Designing a minibinder against a HotDog ACOT-type protein

The surface covered by the binder on this target, a HotDog ACOT-type domain-containing protein from Helicobacter, comprised a patch of strands, neighbouring loops, and a helix leading into the C-terminal tail. It offered nonpolar side chains, exposed backbone groups and several positive charges. All structures and binding changes described here were computed, not measured in the lab.

Target sequence: MPHIQASQLNNFDCTLDTADPTKLMMSYLVVPTMANFSNVMHGGELLNLLDKVAYVCSARYCGKGTVTLSVDGVTFKYPIPVGNLVTFLASINYVGNTSCEVGIKVLSEDFKTHVVTHTNSCYFTMVAVENGKPTPMPKYEPKTDIEIRRYEGALKRKEMRMHGYLKSGKAKL

Starting binder sequence: EINLDDMDLEELMLSAKLLMDDSEEGKKFKKKLEKFQKNGNNEKEIEEFYKAAIAFLKAMMAKQ

The two are predicted to dock like this:
Amino acid sequence: MPHIQASQLNNFDCTLDTADPTKLMMSYLVVPTMANFSNVMHGGELLNLLDKVAYVCSARYCGKGTVTLSVDGVTFKYPIPVGNLVTFLASINYVGNTSCEVGIKVLSEDFKTHVVTHTNSCYFTMVAVENGKPTPMPKYEPKTDIEIRRYEGALKRKEMRMHGYLKSGKAKL
Amino acid sequence: EINLDDMDLEELMLSAKLLMDDSEEGKKFKKKLEKFQKNGNNEKEIEEFYKAAIAFLKAMMAKQ
Repeated sequence: MPHIQASQLNNFDCTLDTADPTKLMMSYLVVPTMANFSNVMHGGELLNLLDKVAYVCSARYCGKGTVTLSVDGVTFKYPIPVGNLVTFLASINYVGNTSCEVGIKVLSEDFKTHVVTHTNSCYFTMVAVENGKPTPMPKYEPKTDIEIRRYEGALKRKEMRMHGYLKSGKAKL
Repeated sequence: EINLDDMDLEELMLSAKLLMDDSEEGKKFKKKLEKFQKNGNNEKEIEEFYKAAIAFLKAMMAKQ
């Protein structure tokens, strides 16, 4: 978590350079009310948290409400047991005109063994909205090697989604 | 304000779907979207859909 000066806590001044508006980390203790019959986080709760993280990441970036229009890459292969710490590492990967992709890496930590498992990476396409209508997002330019890789991955995922929308299967969009 | 001419095709399609309704404009666009999803594998069909999506979004953005 970036440090926030006291004056910025009162009005949440976003001029502090230690706060990166393109990144978000959120962590939760997995409690029994989140679990299924096998004492692991059930898929519906995971999806609910993922959607909230994607919302917060995109809305914080653009200063406006956002809506989820598609989700890629959610799997339930790796259990997230009750008692583990689940951490969502979110980033803005790509920004179009009114939309963005939020990438979310999900980590599960067992306190007794200190083992951290990367359980899933998924990608949310979010659209900024005002009065129910799409509205522009701030321009985004990737700078680091990791950000460039994420940006390029997002462009490939956009192309793959367009293939999924098209029944012919050969469109280059 | 939004510059619709700078939006990519997926963004136009998703924004158009967000604003799609039961109006005559919405019904007309739905048919064009279905045609594009069926046949949109060449530059001509892609360009025609791009223009149709822009026209539809302009109409829907103008509604208040």

The binder had 64 residues, and every residue numbered above 64 here belongs to the target. Its first helix supplied much of the starting interface. There E10 paired with target K158 and R161, E11 hydrogen-bonded to the target segment from N97 to S99, and L14, L18 and L19 lay across the strands and the loop around target P134. Each design was made from, and compared with, the best one so far, called the incumbent.

The binder bearing E10M was predicted to stick to the target far worse than the starting design. Glutamate in the first helix had formed salt bridges with target K158 and R161 while resting against M162. With methionine, the binder could not be placed reliably. Methionine is long and flexible but uncharged, which suggested that nonpolar contact could not replace charge pairing at this basic patch.

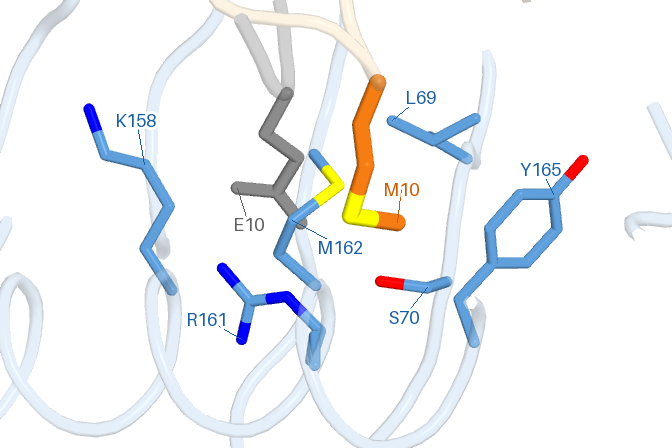
Binder substitution E10M, with the old side chain in gray, the new one in orange and target residues including K158, R161 and M162 in blue. The close-ups each come from a single predicted structure, whose polar contacts are dashed; a bond that most other predictions lack is treated as absent in the text.

The computed binding call for L19Y was a loss. Leucine, at the end of the first helix, had lain against target K133 and P134. A larger, more polar ring may have fitted that loop poorly, although the modelled complex was too uncertain to show how. The starting design remained the incumbent.

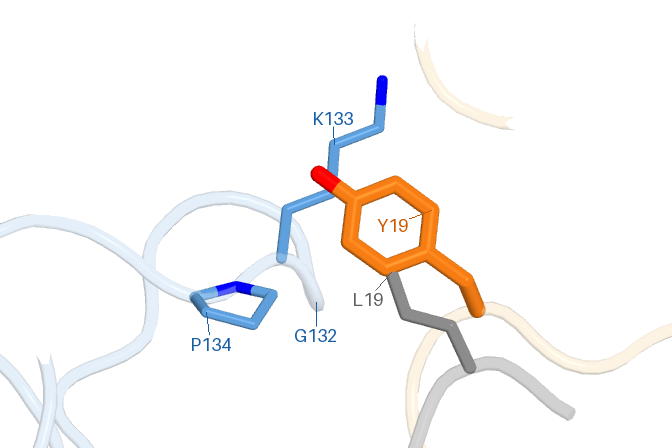
Binder substitution L19Y beside target G132, K133 and P134.

Binding was next modelled for Q37F, which neither helped nor hurt. Glutamine in the second helix had only grazed target Y165 and L166, whereas phenylalanine settled against Y165 and A171. Elsewhere, binder E11 lost a hydrogen bond to target T98, and binder M13 lost contact with target M162. Gains and losses may have cancelled, and the substitution was not kept.

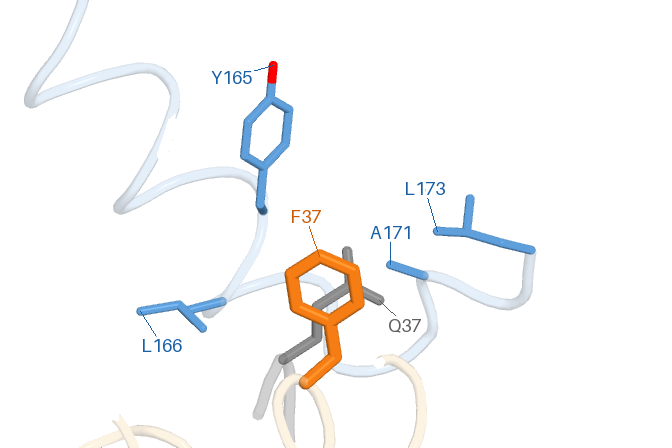
Binder substitution Q37F with target Y165, L166, A171 and L173.

After S15N, predicted binding improved greatly. Serine in the first helix had simply rested against target P134. Asparagine kept that contact and added a hydrogen bond to target T98, its longer amide side chain apparently reaching far enough to link the two loops.

The neighbours shifted too. Binder E11 gained a hydrogen bond to target N97, K17 gained one to target Y165, and L14 met target T125. In exchange, the backbone bond from binder N3 to N97, a bond from E11 to T98 and the contact of M13 with M162 disappeared. The benefit may therefore have included a better seating of the whole helix. This design became the incumbent.

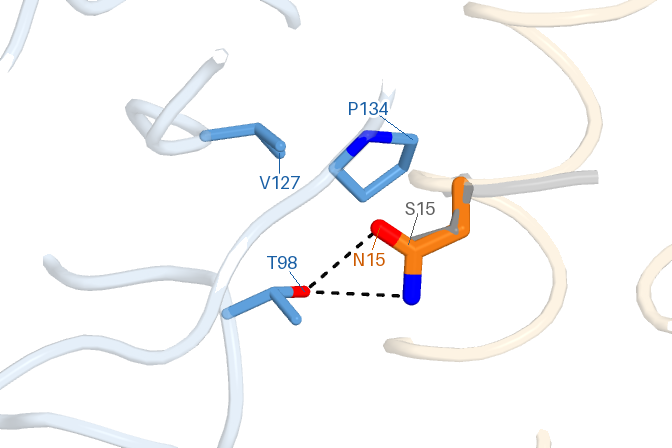
Binder substitution S15N with target T98, V127 and P134.

The binder bearing E1S/M13L was expected to hold the target about as well as the incumbent. Position 1 only brushed target P136 with either side chain. Leucine at 13 preserved methionine's contact with target Y165 and added M162, while binder E10 lost its close packing against K158. Trading one medium-sized nonpolar residue for another seemed to be tolerated, but neither substitution was carried forward.

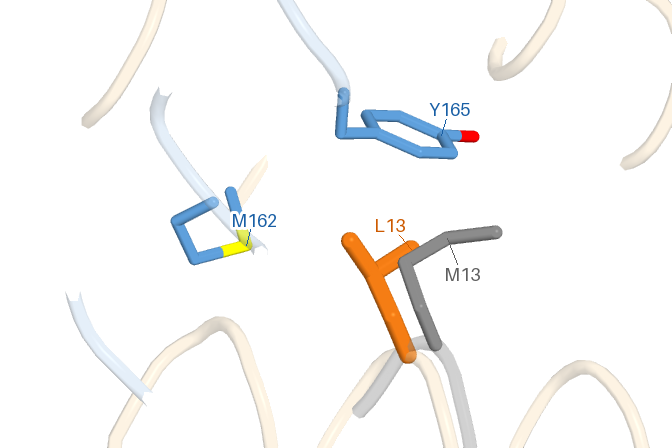
Binder substitution M13L beside target M162 and Y165.

For M7I/E10Q, the prediction was a large loss of binding. Binder M7 had leaned on target N97, and E10 had paired with K158 and R161, but the variant gave no dependable arrangement. Glutamine has nearly the shape of glutamate without its charge, so the result agreed with a need for an acid at position 10. A cost from M7I could not be excluded.

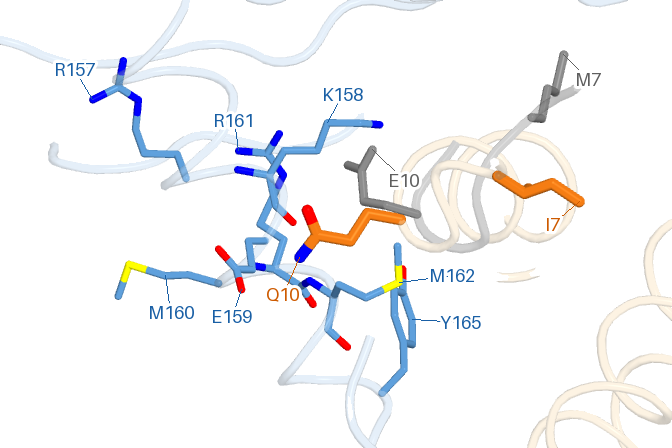
Binder substitutions E10Q and M7I, laid onto the earlier design's pose, with target K158, R161 and M162.

Binding was computed for E11S/N41F, which hurt it severely. Binder E11 had hydrogen-bonded to the backbone of target N97, T98 and S99, and binder N41, in a loop, to the backbone of target K167. The new contacts could not be established. Serine was probably too short to reproduce the glutamate's network, and a phenylalanine side chain cannot make asparagine's hydrogen bonds, so either change could have contributed.

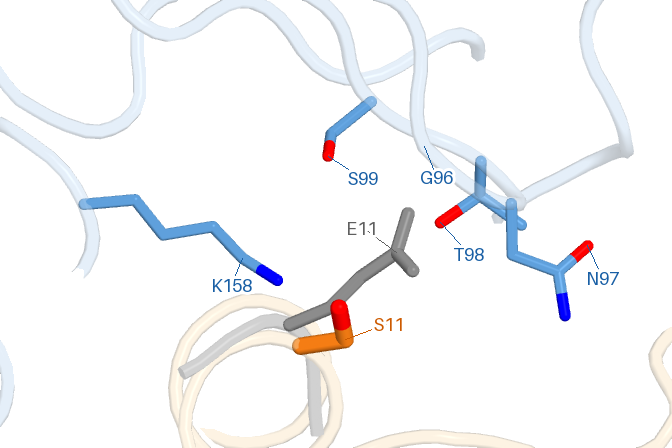
Binder substitution E11S with target G96, N97, T98 and S99.

Modelled binding after E10V/E11I/N42V deteriorated sharply, and no trustworthy complex emerged. Binder N42 had made no lasting contact, but the two glutamates had held the target's basic helix and the loop around N97. Their replacements could form neither salt bridges nor side-chain hydrogen bonds, and such beta-branched residues also tend to suit helices poorly. Losing the acids was the likeliest cause.

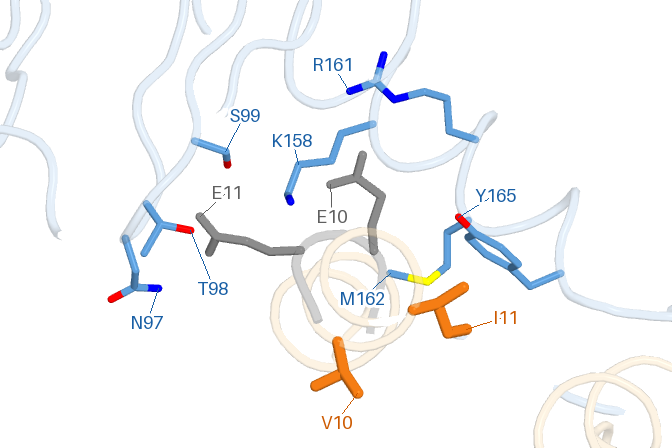
Binder substitutions E11I and E10V, laid onto the earlier design's pose, with target N97, S99, K158 and R161.

The binder bearing E10L/N15Y/K17Y was predicted to attach far less well than the incumbent, and its position on the target was unresolved. The substitutions removed the charge that had paired with target K158 and R161, the amide that had bonded to T98, and the amine that had bonded to Y165. With all of these gone from the first helix together, the damage could not be apportioned. The S15N design stayed the incumbent.

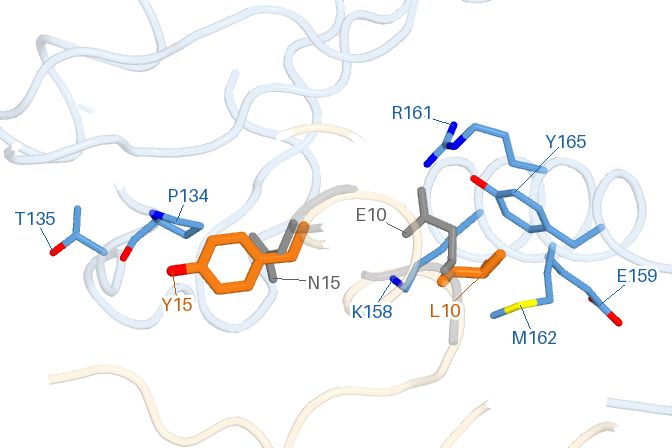
Binder substitutions E10L and N15Y, laid onto the earlier design's pose, with target P134, K158, R161 and Y165.

The computed call for I2L/L33F/E34K was a gain in binding. Leucine at 33, in the second helix, had made no persistent contact, but phenylalanine reached target Y165 and L173. Binder M13, M20 and F29 also closed around L173, the target's last residue. Leucine at 2 retained target T98 and P136 but gave up P134 and T135, and position 34 had no stable partner before or after.

A nonpolar cradle for the target's tail was a plausible explanation, since it would shelter a leucine from water, though no substitution was tested alone. All three joined S15N in the new incumbent.

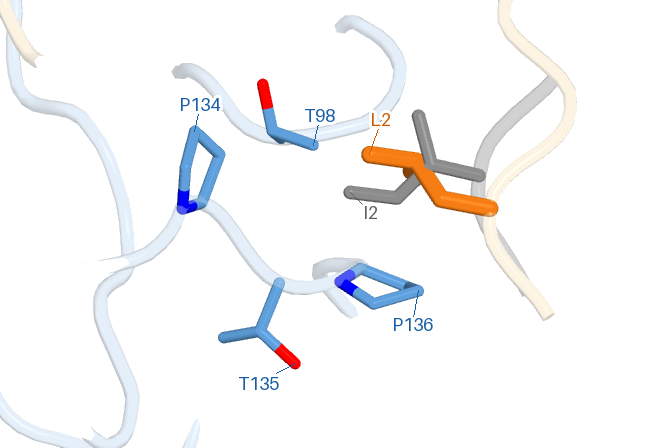
Binder substitution I2L with target T98, P134, T135 and P136.

Binding was modelled for N15A, which weakened it. Alanine still touched target P134 but could not hydrogen-bond to T98. Binder L2, M13 and L14 picked up contacts with target P134, M162 and V127 respectively, while M13 let go of L173. The added packing apparently did not repay the losses. Asparagine, now preferred over both serine and alanine, was retained.

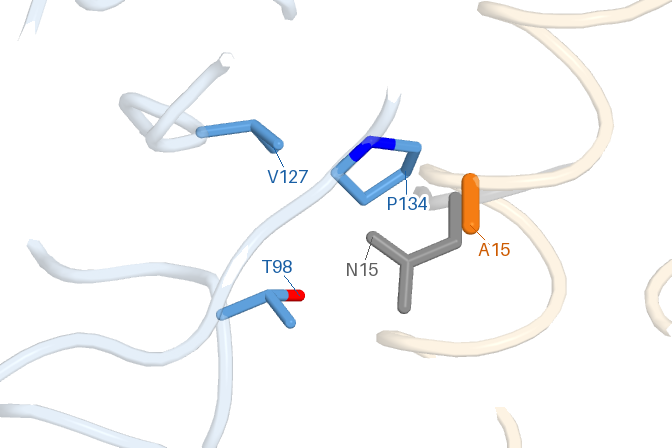
Binder substitution N15A with target T98, V127 and P134.

After E1W/L19W, predicted binding fell steeply, leaving no credible placement to inspect. Binder E1 had scarcely met target P136, whereas L19 had sat against K133 and P134. Together with L19Y, this suggested that the loop accommodated large rings at position 19 poorly, although the terminal tryptophan might have shared the blame.

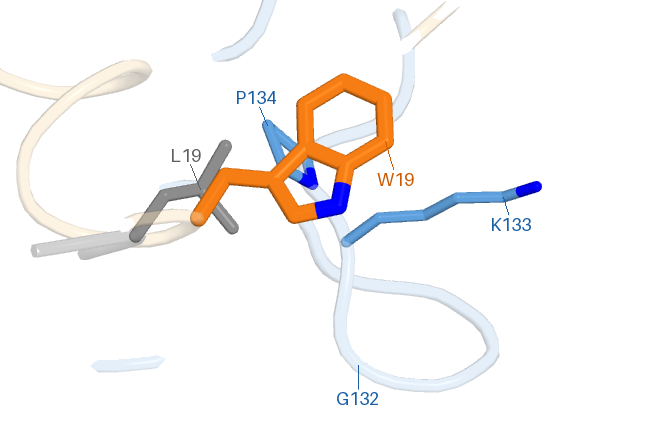
Binder substitution L19W beside target G132, K133 and P134.

The binder bearing M7F/D8E/K17E was expected to stick less well than the incumbent. Phenylalanine at 7 added target T98 to the existing N97 contact, and glutamate at 8 preserved the salt bridge with K158. At 17, lysine had both rested against and hydrogen-bonded to target Y165, but glutamate merely skimmed Y165 and L69. Binder L14 also lost target L69, and L19 lost K133. The charge reversal at 17 was the leading suspect, without being isolated.

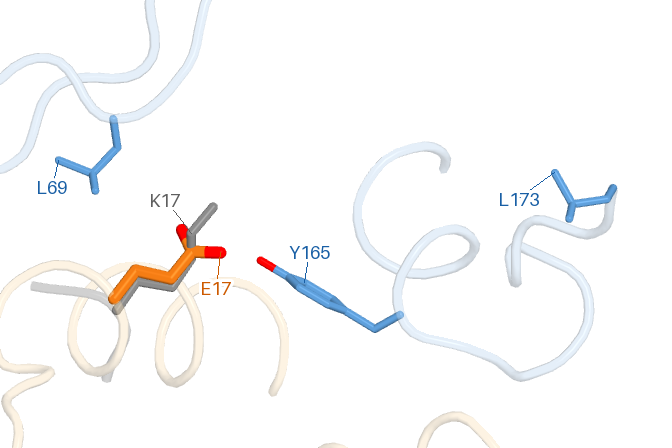
Binder substitution K17E with target L69, Y165 and L173.

The binding prediction for E1I/E11D/L14F was a heavy loss, with no well-defined complex. Position 1 had been peripheral, but binder E11 had gripped the target from N97 to S99, and L14 had fitted against L69 and T125 on the strands. A shorter acid might have fallen short of its partners, and a rigid ring might have crowded the strands.

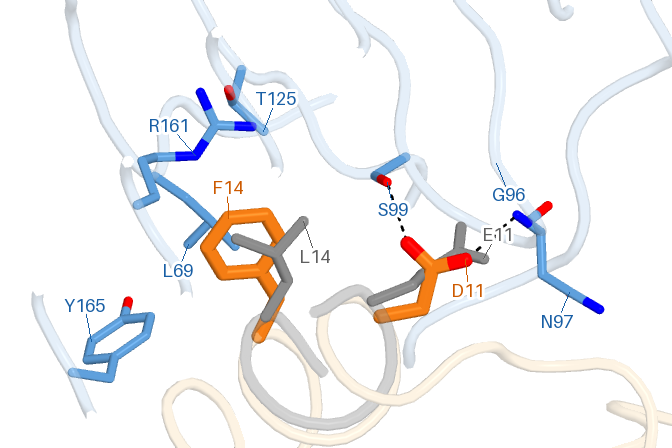
Binder substitutions E11D and L14F with target L69, N97, S99 and T125.

Binding was computed for E1F/E11D, which hurt it badly. Position 1 still made only glancing contact with target P136. Aspartate at 11 kept hydrogen bonds to the N97 backbone and to S99, but lost those to the backbone of T98 and S99, along with the G96 contact. Some packing was gained elsewhere, while binder M13 lost target L173 and F36 lost M162. Aspartate has glutamate's charge but is one methylene shorter, so reach appeared to matter here, assuming the terminal change contributed little.

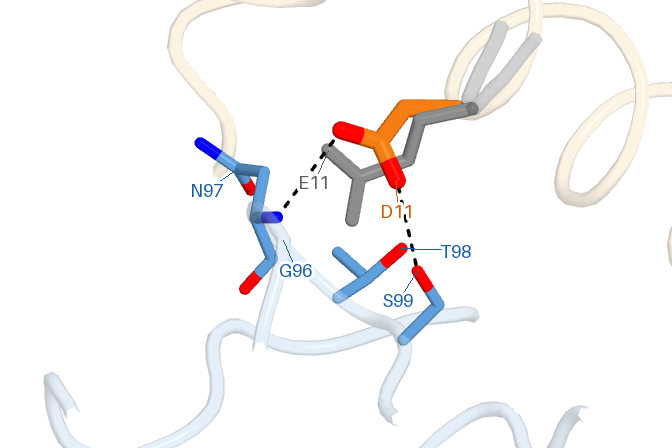
Binder substitution E11D with target G96, N97, T98 and S99.

Modelled binding after L14Y/F29W/F33Y deteriorated greatly. Tyrosine at 14 kept leucine's contacts with target L69 and T125 and even added hydrogen bonds to S70 and R161. However, both phenylalanines had held target L173, and neither W29 nor Y33 engaged the target consistently. Binder M20 lost L173 as well. Disruption of the tail's cradle may have outweighed the new bonds, or the tyrosine at 14 may itself have been costly. The incumbent was unchanged.

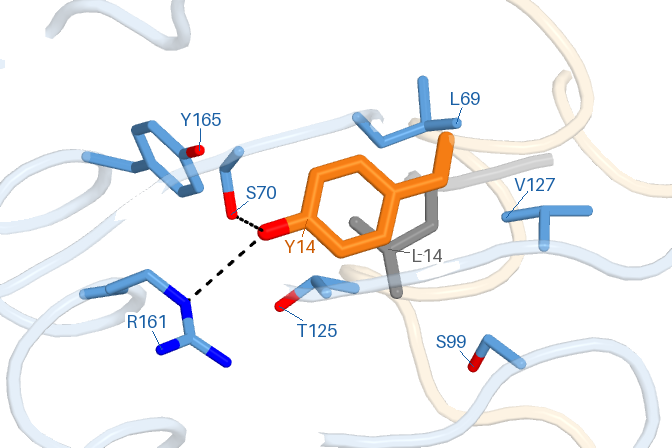
Binder substitution L14Y with target L69, S70, T125 and R161.

The binder bearing L4F was predicted to bind about as well as the incumbent. Neither side chain at this loop position found a lasting partner on the target, which probably explained the indifference. Binder L2 and M61 gained contact with target P134 to no evident benefit, and the substitution was not kept.

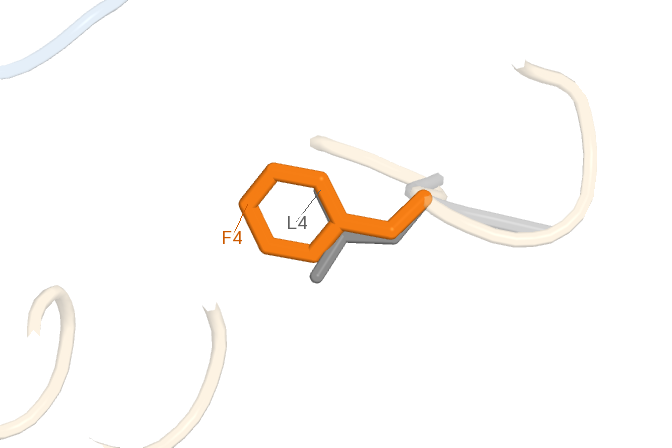
Binder substitution L4F, with no target residue close enough to be drawn.

The computed binding call for V18 and K50, introduced together as L18V/Y50K, was a gain. In the incumbent, leucine at 18 had touched target V129 and P134. Valine kept P134 and met L69 and V127 on the strands instead of V129. Binder K17 also reached L69 and L2 recovered P134 and T135, while F36 lost M162. The smaller side chain may have let the first helix settle more snugly. Position 50, in the third helix, had no stable target contact in either form, but an indirect effect remained possible. Both substitutions were kept.

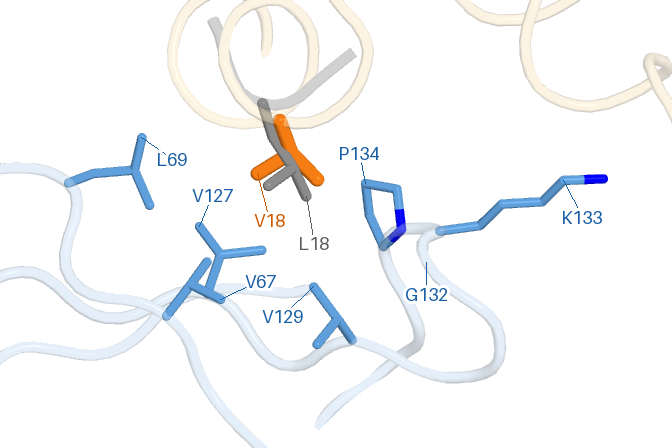
Binder substitution L18V with target L69, V127, V129 and P134.

The best design overall thus carried I2L/S15N/L18V/L33F/E34K/Y50K. It was predicted to bind far better than the starting design, and its interface was modelled with confidence.

Final binder sequence: ELNLDDMDLEELMLNAKVLMDDSEEGKKFKKKFKKFQKNGNNEKEIEEFKKAAIAFLKAMMAKQ

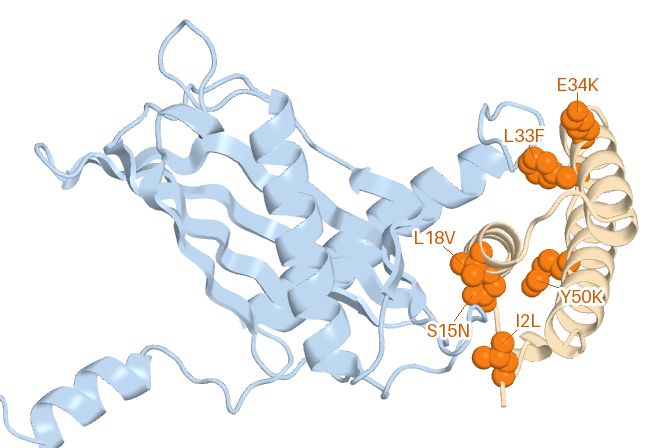
The whole final complex, with the target in pale blue, the binder in pale orange and the side chains that differ from the start as orange spheres.

Taken together, the predictions favored a first helix with precisely matched polar side chains: glutamate at 10 for target K158 and R161, glutamate at 11 to reach the backbone from N97 to S99, and asparagine at 15 to bond with T98. Single substitutions supported positions 10 and 15. The case for E11, and the weaker one for lysine at 17 beside target Y165, rested on combined changes.

Around these, the favored designs placed modest aliphatic residues, L14, V18 and L19, against the target's strands and P134 loop, and gathered F29, F33, M13 and M20 around target L173. Binder positions 4, 13 and 37 tolerated the changes tried without gaining from them. The predictions argued against removing the charge at 10, shortening the side chain at 11, giving up the amide at 15, putting aromatic rings at 14 or 19, and using larger or more polar rings around the target's tail.